The target is a glycoside hydrolase family 19 protein.

Target sequence: MKRRSKVTSEQLLALGIDAKWLEPLEETFAKYDISTPQRQACFIGQCAHESGNFKTLQENLNYSAEGLMKTWPSRFPTKELADQYARQPAKIAGKVYNGRLGNTSEEEASKFLGRGLIQLTGKENYEHCGSSLGVDLVGNPDWLLDPKYAALSAGWFWNKKGLNSLADASDIETMTKRINGGLHGLDDRKAKIAKALSVLG

Starting nanobody, numbered sequentially along the chain: QVQLQESGGGLVQAGGSLRLSCAASGNISSIKLMGWYRQAPGKEREFVAAITRRGFIIYADSVKGRFTISRDNAKNTVYLQMNSLKPEDTAVYYCASNAGDYWGQGTQVTVSS

A model of the two together, with the target as the first chain:
């Protein structure tokens, strides 16, 4: 039987992560076989990138009209339209995510914005993650702001995307593509993984 | 305490190669990660590459495919093979343990056009 490496409160503190994350992370590591220092460092580094070092568990969609047009030009093609949504996170989530990720209306899409350590987004993901964890995340989306479910949902996503094997292969680039569909923030993710390896490794 | 000694820097023409070495001494058992950072004049120190004892390797995007990090555990030495060098690679290169717990003195790499 393989032994799972255990993370300590002292190690989390050295990484700038609040000790309240110890139990959620250990539960997640046990459930999804994130068992070696290498797998754990990759998981923690990616989550740190996605969550602002474990401090931001809900996406902030407080964009200006200019920011909306730059970020989603097909959804906000004119200044008049962007002005109608500017600085209104729920309305922005509705507009941006409607018709994607299992959302079928702007109202529905506004409920399932990114939450948790890996920013789980969309009704389909909430439903599948909830079913896998045995909890009703569609009916209780804010549960993903609790550290337990913030970590478990990230573990669920990690497992679904097959990221353990990529961690074993040191393939941070492919791992990042599977997490966000591209290479956004790749240098920061690498830096955070390197820091996690220096502590856990 | 850990001491790190870099060597191998120098002047090279663009397209050329250099190999940097970093020998570690002192409390070797405390070292989980060895790596390279660089600092060009007027810029902040930036990450280049790192390697763990088990061989987990990370490269910055700007050097991937051109630089190769490796280690010799018997000599407690980490190497950075730098190929296809560009003038933008000109910097002082620093060896670091554990992402900055201890630093070497730095070695100058200058790439002329």
């Amino acid at each position: 039987m393989k032994r799972r490496s255990k993370v300590t409160s002292e190690q989390l503190l050295a990484l700038g992560i609040d000790a309240k994350w110890l139990e959620p992370l250990e539960e997640t590591f046990a459930k999804y076989d994130i068992s070696t220092p290498q797998r754990q460092a990759c998981f923690i580094g990616q989550c740190a990138h996605e969550s602002g070092n474990f401090k931001t568990l809900q996406e902030n969609l407080n964009y200006s009209a200019e920011g909306l047009m730059k970020t989603w030009p097909s959804r906000f093609p004119t200044k008049e339209l962007a002005d109608q949504y500017a600085r209104q996170p729920a309305k922005i989530a509705g507009k941006v995510y409607n018709g994607r990720l299992g959302n079928t209306s702007e109202e529905e899409a506004s409920k399932f914005l990114g939450r948790g350590l890996i920013q789980l987004t969309g009704k389909e993901n909430y439903e599948h993650c909830g079913s896998s964890l045995g909890v009703d995340l569609v009916g209780n989306p804010d549960w993903l702001l609790d550290p337990k479910y913030a970590a478990l949902s990230a573990g669920w996503f990690w497992n679904k995307k097959g990221l353990n094997s990529l961690a074993d292969a040191s393939d941070i680039e492919t791992m990042t593509k599977r997490i966000n569909g591209g290479l956004h923030g790749l240098d920061d993710r690498k830096a955070k993984i390197a820091k996690a390896l220096s502590v856990l490794g | 305490q850990v001491q790190l000694q870099e060597s191998g820097g120098g002047l090279v023409q663009a397209g050329g190669s250099l190999r940097l070495s970093c020998a570690a001494s002192g409390n070797i058992s405390s070292i989980k990660l060895m790596g390279w950072y660089r600092q060009a004049p007027g810029k902040e120190r930036e990450f280049v590459a790192a390697i763990t004892r088990r061989g987990f390797i990370i490269y910055a995007d700007s050097v991937k495919g051109r630089f190769t990090i490796s280690r010799d555990n018997a000599k407690n030495t980490v190497y950075l093979q730098m190929n296809s060098l560009k003038p933008e690679d000109t910097a002082v290169y620093y060896c670091a343990s554990n992402a900055g717990d201890y630093w070497g003195q730095g070695t100058q790499v200058t790439v002329s056009s």

All structures and binding effects described here are computed predictions, not measurements.

The first design changes the nanobody's F to T at position 56, in CDR2, and is predicted to bind far worse. F56 lies against the target's Q38, C42, S170, I172, I193 and L197, whereas the mutant has no reliable placement. A small, polar threonine probably cannot cover this largely nonpolar patch.

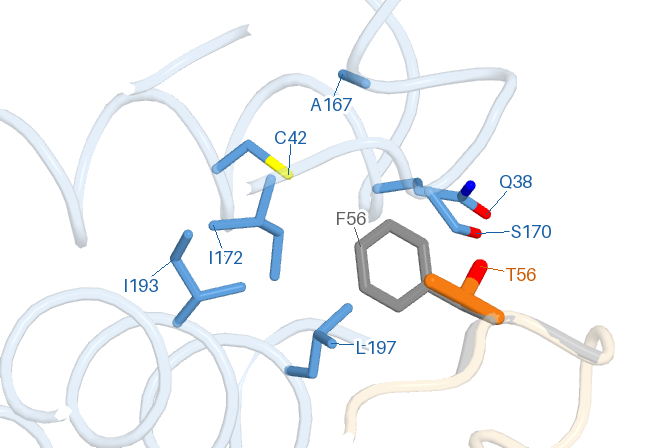
F to T at position 56, overlaid on the earlier pose near target I172, I193 and L197, with the old side chain gray, the new one orange and the target blue. Each close-up shows one of several predicted models, with close polar atoms joined by dashes; the text goes by what most predictions agree on, which may be fewer bonds.

Mutating L to Y at position 33, in CDR1, and T to S at position 52, in CDR2, is predicted to be strongly deleterious. L33 rests on the target helix at A194 and S198, and T52 on L197. The mutant's position is uncertain. Tyrosine may be too bulky here, but this pair cannot separate the two effects.

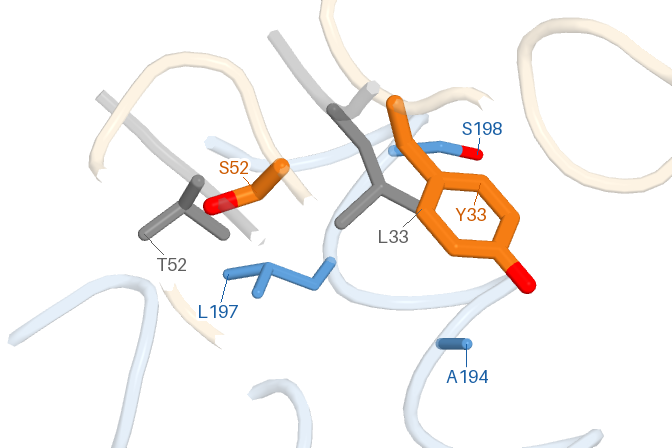
L to Y at position 33 and T to S at position 52, beside target A194, L197 and S198.

With K to R at position 32, in CDR1, and F to Y at position 56, the nanobody is predicted to bind much worse. K32 touches target S198 and G201 and hydrogen-bonds to the V199 backbone. No dependable complex emerges after the change. Arginine preserves the charge, while tyrosine brings a hydroxyl to a nonpolar patch, making it the more plausible culprit.

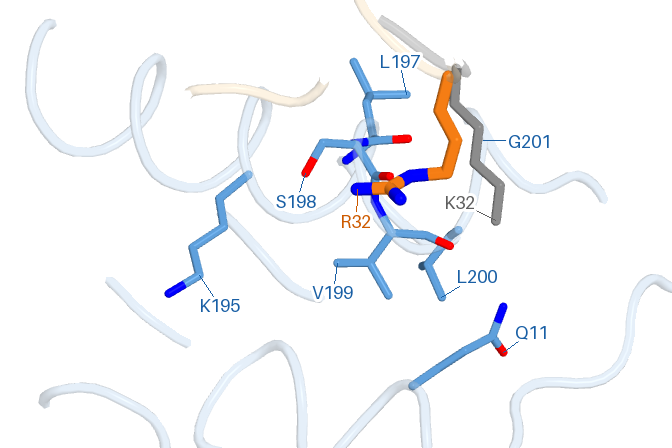
K to R at position 32, overlaid on the earlier pose near target S198, V199 and G201.

Next, F to M at position 56 with I to Y at position 58 is predicted to be highly deleterious. I58, in CDR2, contacts target I172, K190, I193 and A194, next to the F56 site. The mutant finds no well-defined position. Both side chains remain largely hydrophobic, so shape may matter as well.

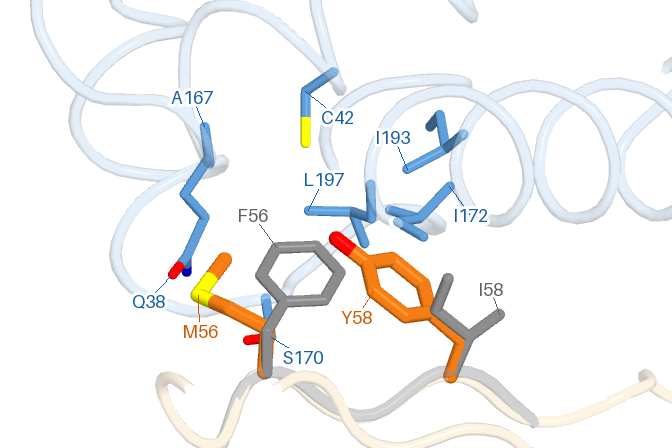
F to M at position 56 and I to Y at position 58, overlaid on the earlier pose near target I172, I193 and L197.

A design with L to K at position 33 and Y to F at position 59 is predicted to bind far worse. Its placement is unresolved. Binder Y59, in CDR2, hydrogen-bonds to target K190 through its backbone, which phenylalanine could also do. Lysine puts a charge where leucine meets A194 and S198, a possible cost, though neither mutation is isolated.

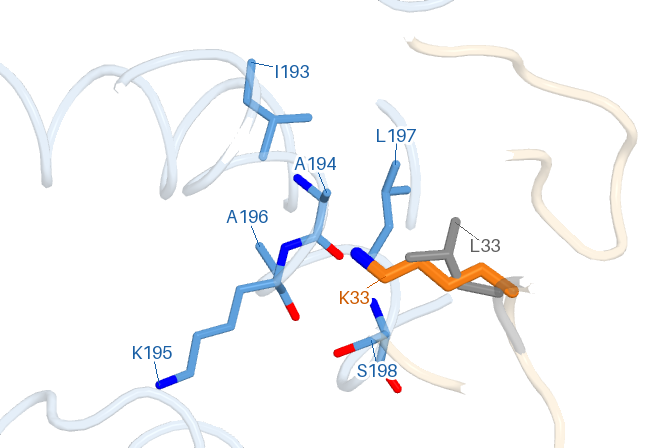
L to K at position 33, overlaid on the earlier pose near target A194 and S198.

Changing G to N at position 55, in CDR2, and A to N at position 99, in CDR3, is predicted to be beneficial. N55 grazes target S170, where glycine has no stable contact. N99, like the alanine, only brushes K195 and S198, and binder N98 loses its contact with S198. These contacts do not explain the gain. The design becomes the current lead, carrying both mutations.

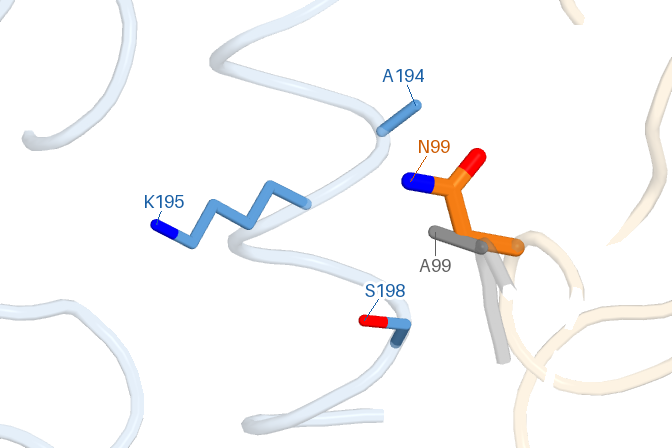
A to N at position 99, beside target A194, K195 and S198.

On this lead, F to G at position 56 with I to M at position 58 is predicted to bind much worse. The mutant cannot be placed with confidence. Glycine removes the ring that covers the nonpolar patch, and flexible methionine replaces a branched side chain seated on target I172, K190 and A194. Either could undermine the interface.

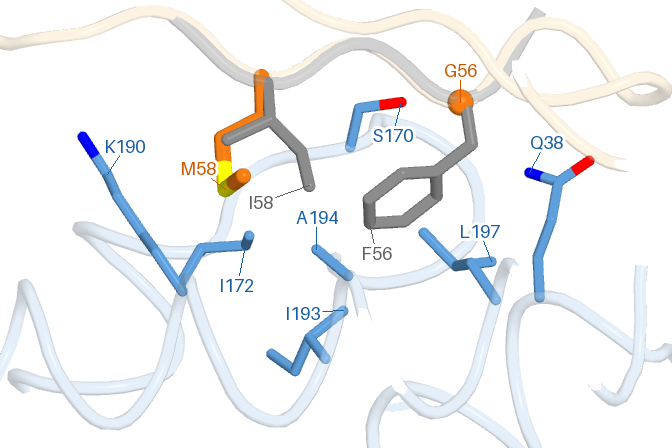
F to G at position 56 and I to M at position 58, overlaid on the earlier pose near target I172, K190 and L197.

The design combining K to R at position 32 with N to A at position 55 is predicted to bind better. In the current lead, K32 lies against target S198, V199 and G201. Arginine keeps these contacts and hydrogen-bonds to the backbones of S198 and V199. Its guanidinium group plausibly suits the exposed carbonyls at this helix end. A55 skims S170 just as asparagine does, so arginine is the likelier contributor. Both mutations join the lead.

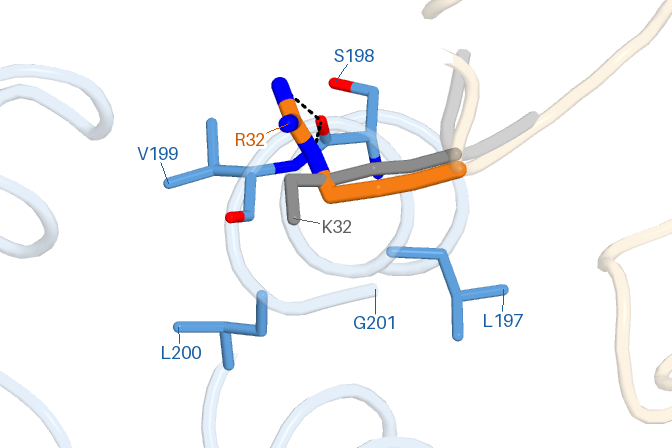
K to R at position 32, beside target S198, V199 and G201.

Returning R to K at position 32, together with Y to F at position 59, is predicted to be strongly deleterious. Lysine hydrogen-bonds to the target's V199 backbone but loses the bond to S198 and the packing against V199. F59 retains its backbone bond to K190. The visible losses are at position 32, although the missing tyrosine hydroxyl may also count.

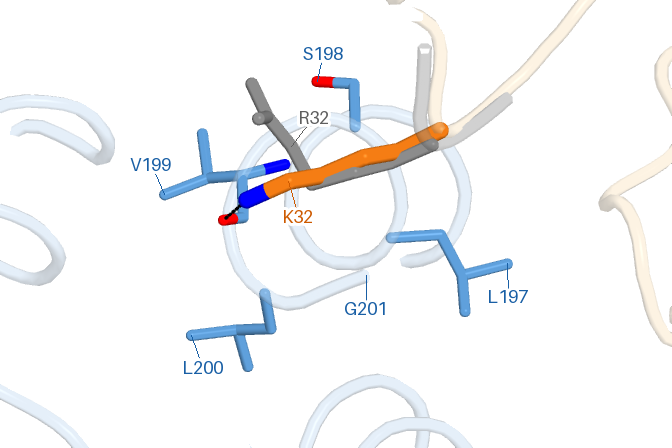
R to K at position 32, beside target S198, V199 and G201.

The single mutation R to Q at position 32 gives a design predicted to bind far worse. No trustworthy arrangement replaces the one in which arginine bonds to target S198 and V199. Glutamine can donate hydrogen bonds but is shorter and uncharged, suggesting that reach, charge or both matter.

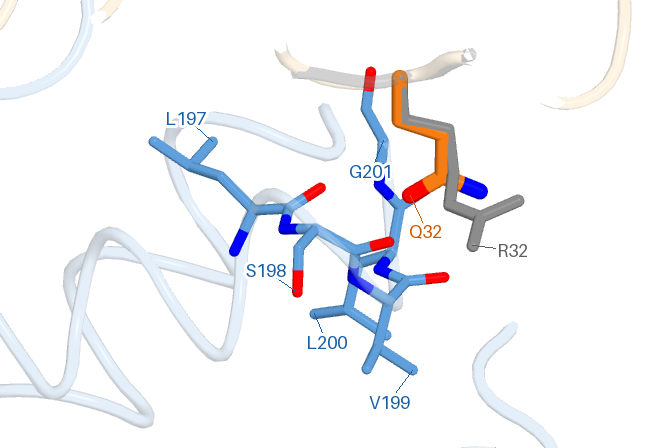
R to Q at position 32, overlaid on the earlier pose near target S198, V199 and G201.

Pairing F to H at position 56 with I to Q at position 57, also in CDR2, is predicted to be very deleterious. The complex is left poorly defined. I57 hydrogen-bonds to target S170 through its backbone, which glutamine could in principle preserve. Suspicion falls more on H56, whose smaller, polar ring seems ill suited to I172, I193 and L197.

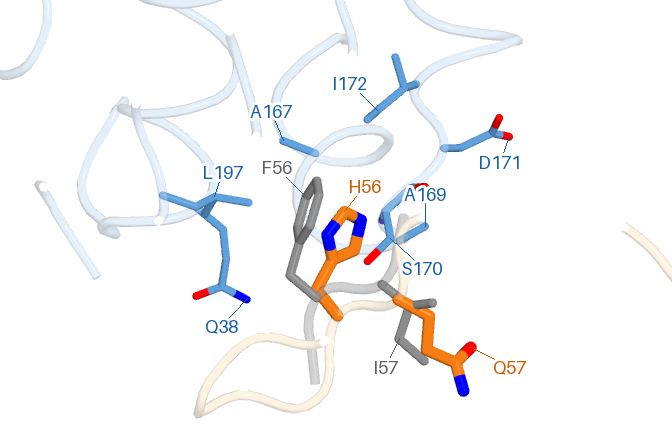
F to H at position 56 and I to Q at position 57, overlaid on the earlier pose near target S170, I172 and L197.

With L to M at position 33 and F to Y at position 56, the design is predicted to bind much worse. It has no settled position on the target. Methionine may fit A194 and S198 less well than leucine. However, Y56 recurs here with a different partner and the same result, which hints that the patch does not accept its hydroxyl.

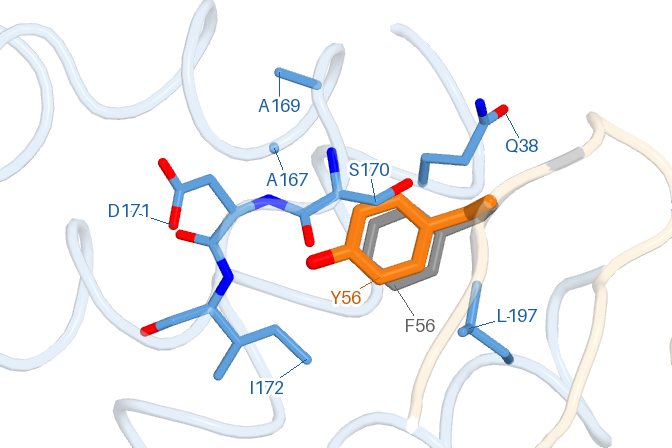
F to Y at position 56, overlaid on the earlier pose near target Q38, S170 and I172.

On its own, T to S at position 52 is predicted to be beneficial. Serine still touches target L197, and binder L33 now reaches that residue too. Removing a methyl group may let the two loops settle more closely around it. This suggests that Y33 was the problem in the earlier pairing, although the background differs. S52 enters the current lead.

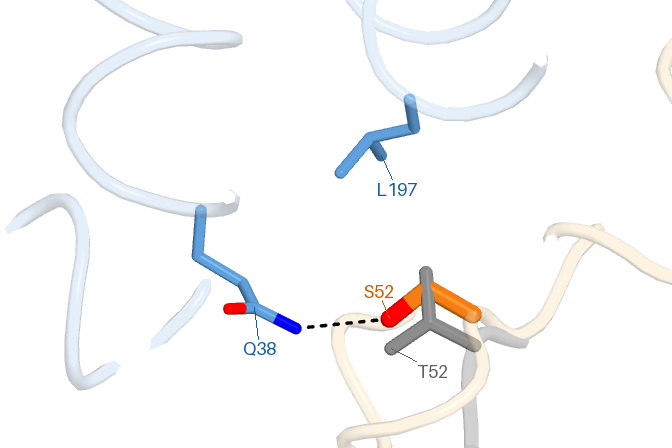
T to S at position 52, beside target Q38 and L197.

Mutating R to F at position 32 and I to M at position 58 is predicted to be severely deleterious. The mutant's placement is unreliable. A phenyl ring cannot make arginine's hydrogen bonds to target S198 and V199, and methionine may disturb the fit against I172, K190 and A194. Their shares cannot be separated.

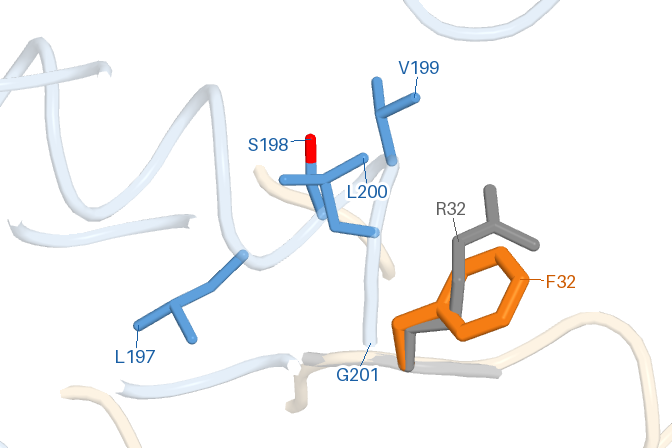
R to F at position 32, overlaid on the earlier pose near target S198, V199 and G201.

A design with only R to T at position 32 is predicted to bind far worse. Threonine keeps a hydrogen bond to the target's S198 backbone and touches G201, but loses V199 altogether. Binder S52 also loses contact with L197. A short, neutral side chain apparently cannot span the helix end as arginine does.

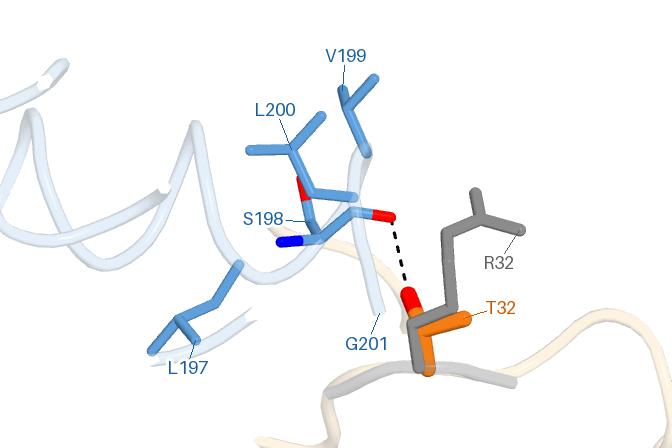
R to T at position 32, beside target S198, V199 and G201.

Changing I to H at position 57 is predicted to improve binding. Histidine keeps the backbone hydrogen bond to target S170 and also rests against that residue, while binder I58 regains contact with I193. The polar ring probably suits this serine-bearing loop and may help seat its neighbor. The current lead now includes H57.

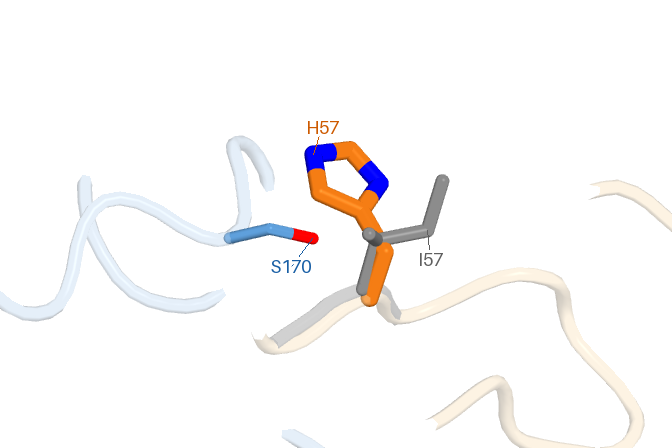
I to H at position 57, beside target S170.

The mutation Y to S at position 59 is predicted to be deleterious. The backbone hydrogen bond to target K190 persists, so the contacts do not account for the loss. Tyrosine may instead support the nanobody's own structure, and the lead retains it.

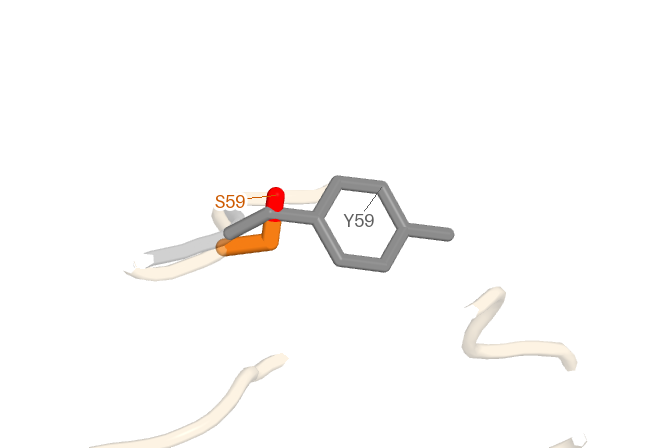
Y to S at position 59, with no target residue close enough to be drawn.

The best design overall is predicted to bind far better than the starting nanobody, with a confidently modelled interface. It carries K to R at position 32, T to S at position 52, G to A at position 55, I to H at position 57 and A to N at position 99.

Final sequence: QVQLQESGGGLVQAGGSLRLSCAASGNISSIRLMGWYRQAPGKEREFVAAISRRAFHIYADSVKGRFTISRDNAKNTVYLQMNSLKPEDTAVYYCASNNGDYWGQGTQVTVSS

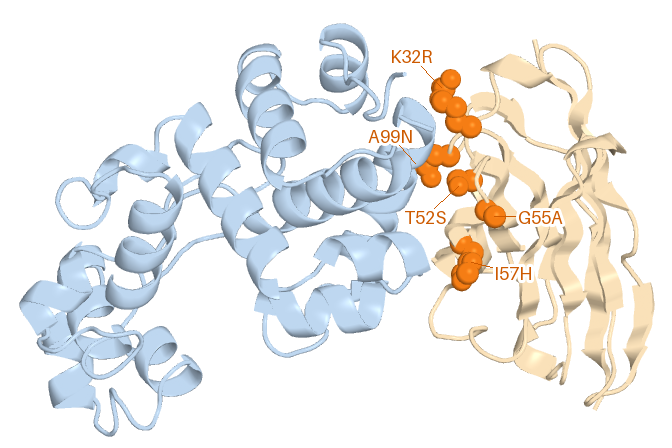
The final complex, with the target pale blue, the nanobody pale orange and the side chains that differ from the start as orange spheres.

The predictions favor a binder with a closely fitted hydrophobic center. Its F56 covers the target patch around I172, I193 and L197, flanked by I58 on I172, K190, I193 and A194, and by L33 on A194, L197 and S198. Every design that replaces one of these three is predicted to bind far worse, although only position 56 is ever mutated alone.

Around this center, the predictions favor arginine at binder position 32 to hydrogen-bond to the target's S198 and V199 backbones, a small serine at 52, histidine at 57 against target S170, and tyrosine at 59, whose backbone bonds to target K190. The framework's K64 adds a salt bridge to target E173, though its importance is untested. The changes to avoid, on these predictions, are a smaller or more polar side chain at 56, a shorter or neutral one at 32, and loss of the tyrosine at 59.